The target is a Sel1 repeat family protein from Oscillibacter sp.

Target sequence: MPPGSAIWDSCMSGEGVEQSWEEAVRWYRAAAEQGMPRAQCNLAWCYEYGKGVEQNWKRAVHWYRQAADQEDPRGMFCMGICCKYGRGVEQNWEEAVHWYRRAVDAGSAAAMCNLGVCYERAKAGSGTPRRQPGGTDRRRSGRTRPPSATWDICMRPERV

Starting minibinder: SRESAEVIEEMIDEFRDFAEFLDEALDKGLISEEEFIDRLSKIADFILKVIAFSEDLSLEEIQEQARKLRREIEEVKREVRRRRQ

Predicted complex (target, then binder):
């Protein structure tokens, strides 16, 4: 890990607060089982990174999918990431792009970033869409061709 | 405790520093192109997850952080393209 990895660990781990994560998981699980998509995403996050529970990709995908089926933009975005890298599901770039596009339709700025689409287009009315110089508004359909073949090759999903 | 926006900005700054470090390692043949792409993609996607899960950010703050990260990603893409000639 490069210099500065302590910042990443501090954001993710909450070292010294493991008891709090276990309590949070109990709360998230109860709410997730009642169908609350925010809790489903938070529980999925806990399984993804082993916070308060043992890390488990298949369980993370299960809860992300439950939230995504309710059109939660975070669940959809995270399903796209799971498909991109084959985490808990078969790796499939086309499926990842389909999830990203659904997430964008639901307002996910994170999915817009992954598709190279400026979030300001969805909120045009006050902001300047500086993230869309000249050629970026002419993106191809995500189903047929990614925005940049060279960069997309460089950003290929990993094996599980 | 810490504001999510400040943490995310630090993570984005770290992404830039990490990208420069990996780029130098790639130039020296210490890592493969596949490993370079893999590590940067994971970091970028992780930062995007943190942005997406930040409950205390306003819509404007989310947009700003996503734009900032996108700019850093595009800078890395330019560096890779330059290297490939």

All structures and binding effects described here come from computation rather than experiment.

## Variant 1: F46V/L59F

Binder F46, on helix 2, rests against the target's W8, M12, W45 and Y49, while L59 on helix 3 has no lasting contact. Together, the replacements are predicted to be strongly deleterious, and the model cannot place the binder reliably. Valine may be too small to fill the ring's space, though L59F could also contribute.

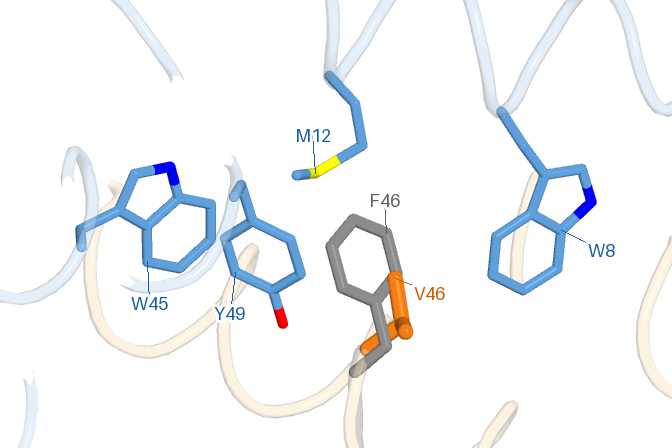
F46V overlaid on the earlier pose near target W8, M12, W45 and Y49, with the old side chain gray, the new one orange and target residues blue, as in all close-ups. The close-ups each come from a single predicted structure, whose polar contacts are dashed; the text goes by what most predictions agree on, which may be fewer bonds.

## Variant 2: E33I/F53Y

On helix 2, binder E33 has no regular partner, and F53 nestles among target C41, W45, R74 and C78. The variant is less likely to bind, by the model, and its placement is uncertain. Tyrosine's hydroxyl may suit this largely nonpolar pocket poorly, but E33I is not tested separately.

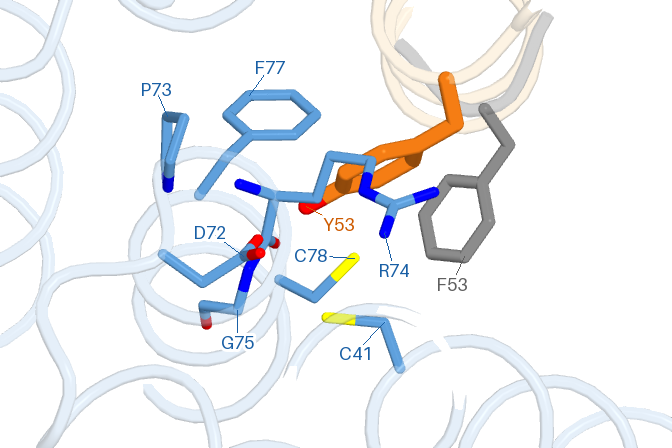
F53Y overlaid on the earlier pose, near target C41, R74, F77 and C78.

## Variant 3: E55H

Binder E55, in the loop after helix 2, forms a salt bridge with target R38. Histidine here is computed to be highly unfavorable, leaving no dependable pose. Shorter and usually uncharged, it probably cannot stand in for the carboxylate beside arginine.

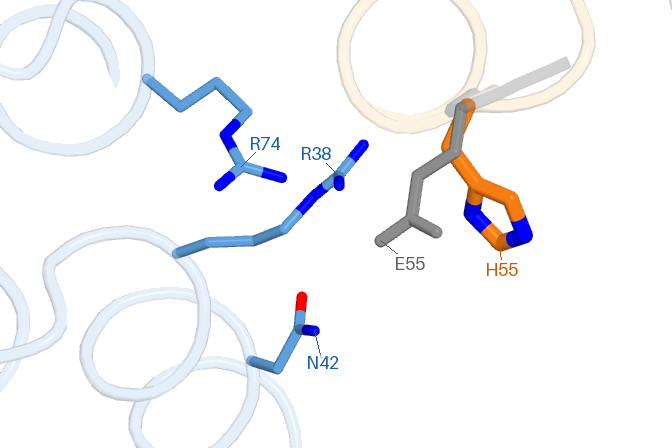
E55H overlaid on the earlier pose, with target R38, N42 and R74.

## Variant 4: E14D/I62V

Both replacements shorten a binder side chain: E14 on helix 1 touches target G4, and I62 on helix 3 grazes target A109. The pair is predicted to be deleterious, with no clear docking position. Such modest contacts do not explain the result.

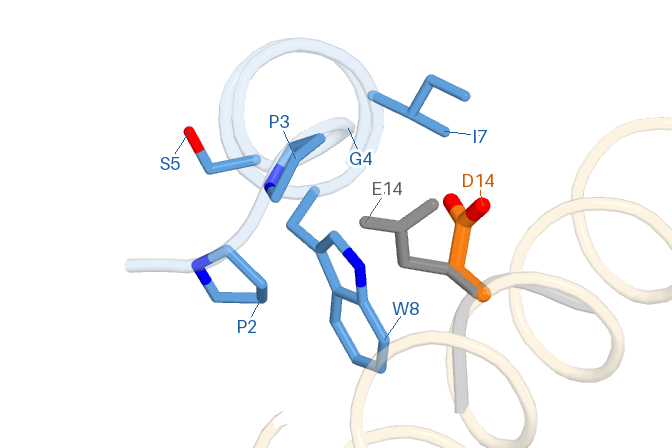
E14D overlaid on the earlier pose, near target G4, S5 and W8.

## Variant 5: F53L

This replacement alone exchanges the binder ring among target C41, W45, R74 and C78 for leucine. By the model, binding becomes far less likely, and the complex is ill-defined. Hydrophobicity is apparently not enough: the pocket seems to need phenylalanine's flat shape.

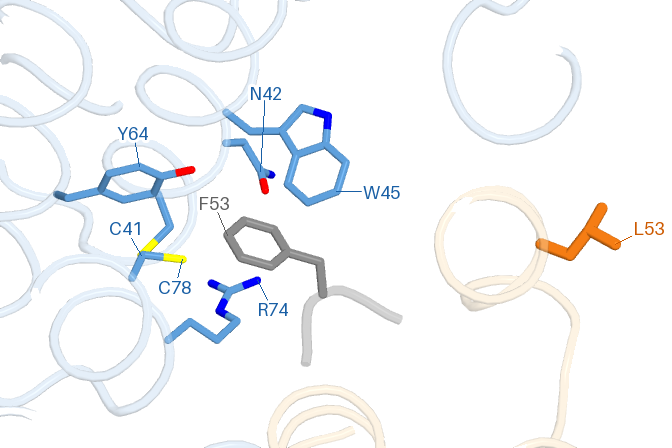
F53L overlaid on the earlier pose, among target C41, W45, R74 and C78.

## Variant 6: F18V/E55G

Binder F18 on helix 1 brushes target P2, while E55 pairs with target R38. The combination is computed to be very unfavorable and yields no trustworthy pose. Losing the salt bridge is a plausible cause, as with histidine, although F18V may add to it.

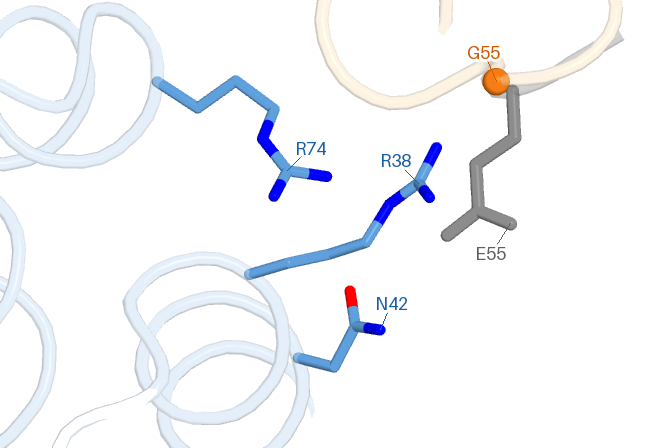
E55G overlaid on the earlier pose, beside target R38, N42 and R74.

## Variant 7: S41P/K77F

Binder S41 on helix 2 lightly touches target Y85, C154 and M155, and K77 on helix 3 lies against target W151. The prediction is strongly deleterious, with the binder's position unresolved. Proline lacks the backbone hydrogen a helix needs and may distort helix 2, but K77F's share is unknown.

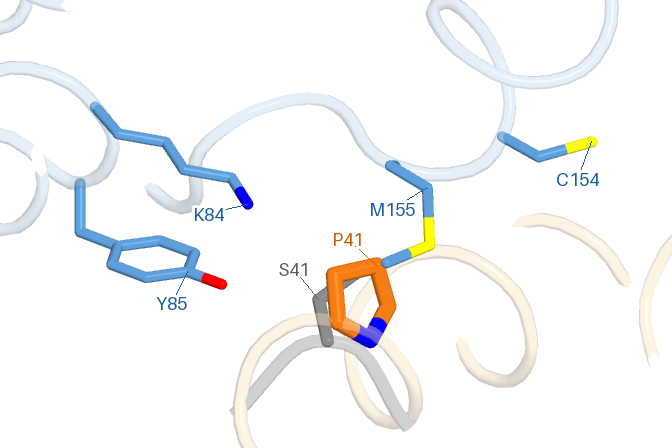
S41P overlaid on the earlier pose, with target K84, Y85, C154 and M155.

## Variant 8: I62A/R70F

On helix 3, binder I62 skims target A109, while R70 touches target C113 and hydrogen-bonds to its backbone. This variant is much more likely to bind, by the model, and becomes the baseline.

The binder shifts, bringing F70 against target C113, C118 and Y119, while A62 still only skims A109. Burying a ring on this fairly nonpolar surface may outweigh the lost hydrogen bond, though the two replacements share the credit.

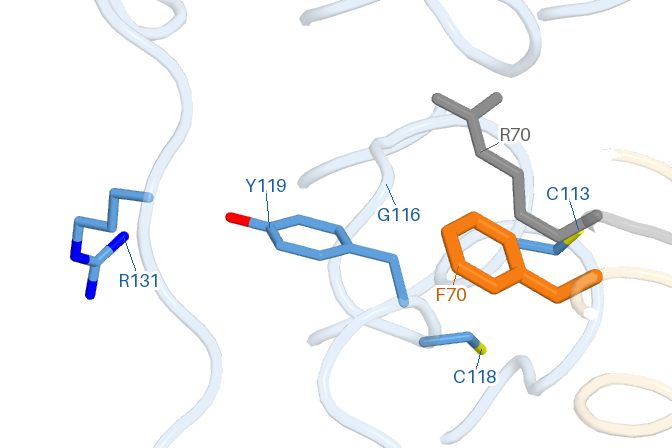
R70F with target C113, G116, C118 and Y119.

## Variant 9: E14Q/F53W

In the new baseline, binder E14 lies against target W8, and F53 keeps its pocket of target C41, W45, R74 and C78. The replacements are computed to be highly unfavorable, and no convincing pose emerges. Tryptophan may overfill a site that seems sized for phenylalanine, although an effect of E14Q cannot be excluded.

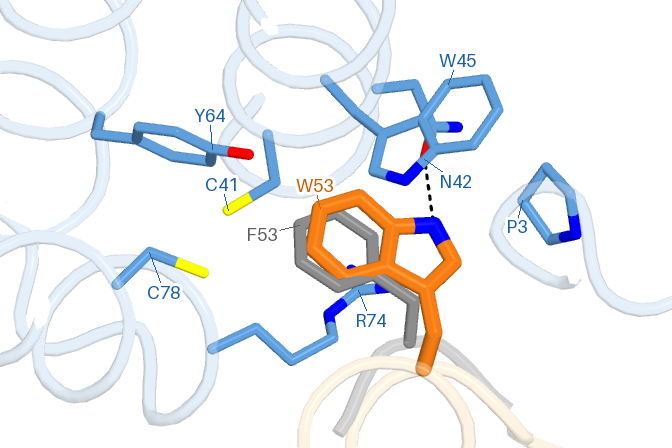
F53W among target C41, W45, R74 and C78.

## Variant 10: E14V

Here only binder E14, the neighbor of target W8, changes. Valine is predicted to be neutral, so the baseline stays. V14 finds no lasting partner, and binder F46 loses touch with target W45 as the pose moves. Neither contact looks essential, which casts suspicion on F53W in the previous variant.

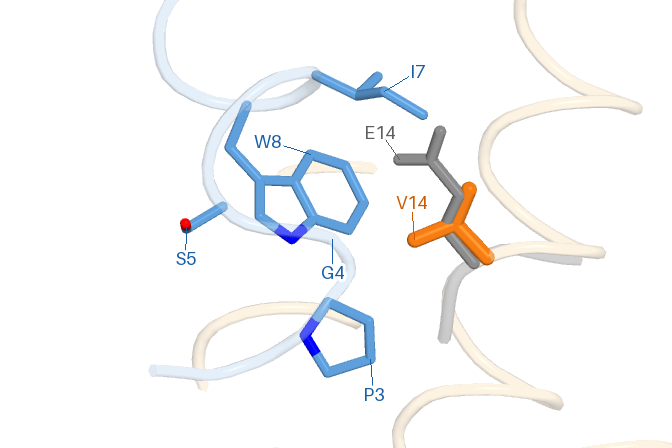
E14V near target G4, I7 and W8.

## Variant 11: D38E/S41V

On helix 2, binder D38 has no consistent contact, and S41 just reaches target Y85 and W151. The model finds this variant much less likely to bind and cannot settle on a placement. The old contacts offer little explanation, though β-branched valine is a relatively poor helix former.

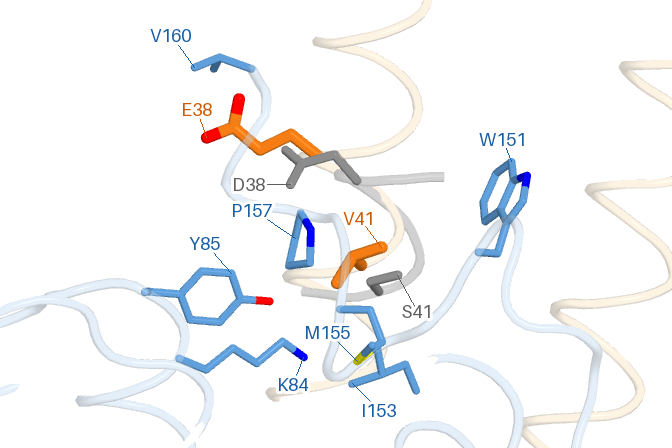
S41V and D38E near target K84, Y85, W151 and M155.

## Variant 12: S41E/Q63L

Binder S41 sits at the edge of target Y85 and W151, and Q63 on helix 3 grazes target A109 and M112. The pair is predicted to be beneficial and joins I62A/R70F in the baseline.

E41 forms salt bridges with target K84 and R121, while L63 fits against target A109 and M112. Either could help: glutamate offers charge and helix compatibility that proline and valine lack, and leucine matches a nonpolar patch. With the accompanying shift, binder D45 leans on target Y85, binder A52 meets target F77, and binder R67 hydrogen-bonds to the backbone of target I153.

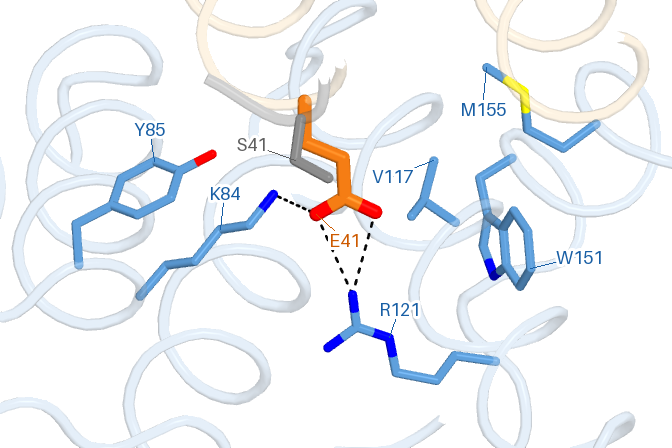
S41E with target K84, Y85, V117 and R121.

## Variant 13: A52S/F70R

Binder A52 on helix 2 touches target F77, and F70 now covers target C113, G116, V117, E120 and M155. Introducing serine and restoring arginine is computed to be unfavorable, so neither is kept.

R70 retains only C113, and S52 makes glancing contact with target R74, F77 and A110. As the pose changes, binder R67 leaves target I153 and C154, and binder E74 leaves target E120. Both replacements put polar groups against largely nonpolar surfaces, so either may be responsible.

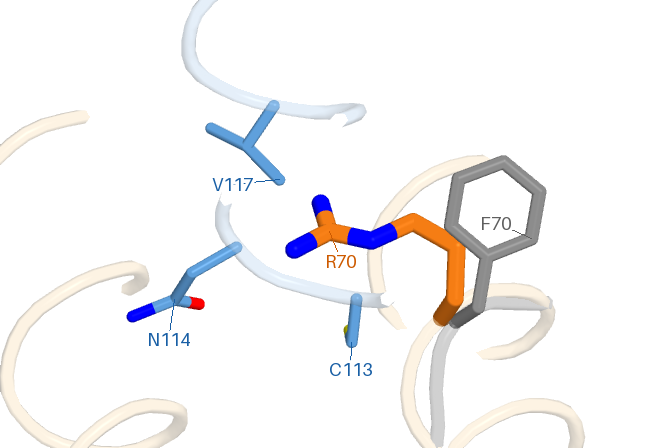
F70R with the old binder overlaid on the new pose, beside target C113, N114 and V117.

## Variant 14: E74V

Binder E74 on helix 3 presses against target E120, bringing like charges together. With valine, the design is more likely to bind, by the model, and this replacement is carried forward.

V74 hardly touches E120, but the binder repositions so that its K77 and R81 form salt bridges with that glutamate. Relief of repulsion is the likely reason. It apparently outweighs the loss of binder R67's contacts with target I153 and C154, and of binder D45's packing against target Y85.

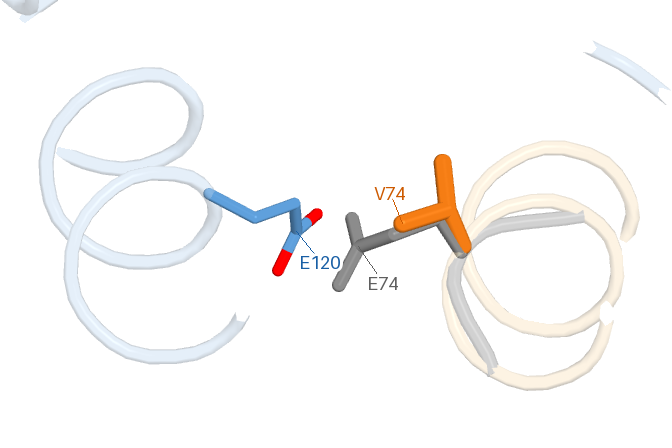
E74V with the old binder overlaid on the new pose, next to target E120.

## Variant 15: E9D/I37V

Binder E9 on helix 1 has no steady partner, and I37 on helix 2 brushes target R121. The predicted effect is neutral, and the baseline is retained. D9 and V37 remain just as peripheral. A shift lets binder E14 hydrogen-bond to target S148 and binder F46 touch target W151, without evident benefit.

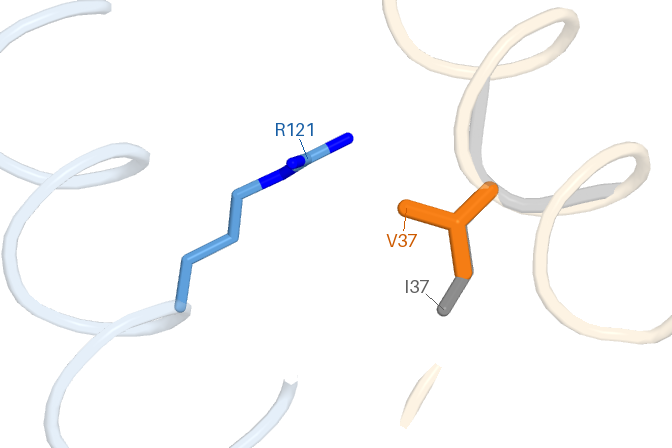
I37V with the old binder overlaid on the new pose, near target R121.

## The resulting design

The best design is variant 14, carrying S41E/I62A/Q63L/R70F/E74V. It is far more likely to bind than the start, by the model, and its interface is predicted with confidence.

Final sequence: SRESAEVIEEMIDEFRDFAEFLDEALDKGLISEEEFIDRLEKIADFILKVIAFSEDLSLEEALEQARKLFREIVEVKREVRRRRQ

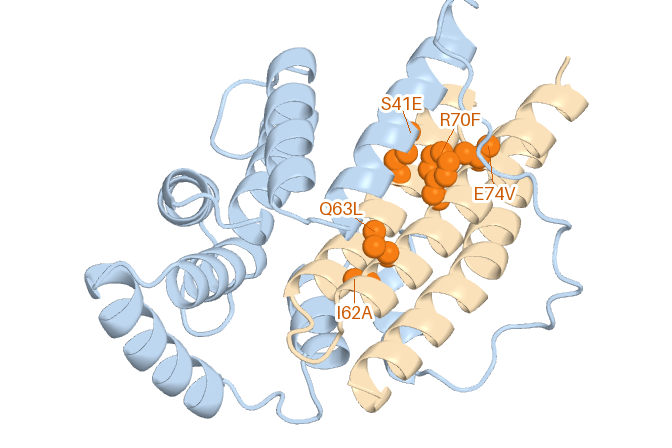
The whole final complex, with the target pale blue, the binder pale orange and the side chains that differ from the start as orange spheres.

## What this target wants

The predictions favor phenylalanine at binder position 53, among target C41, W45, R74 and C78, and glutamate at 55, pairing with target R38 and R74. Single replacements support both. Along helix 2, binder F46 and L48 add nonpolar contacts, while binder D45 and K49 form salt bridges with target K84 and E48, respectively.

Paired replacements suggest an acid at binder 41 for target K84 and R121, leucine at 63 for target A109 and M112, and phenylalanine at 70 for target C113, G116 and V117. Near target E120, the model prefers an uncharged binder residue at 74, with basic side chains at 77 and 81.

The predictions argue against reshaping binder F53, removing the charge at 55, or setting an acid against target E120. More tentatively, they discourage shrinking binder F46, proline or valine at 41, and polar side chains at 52 and 70.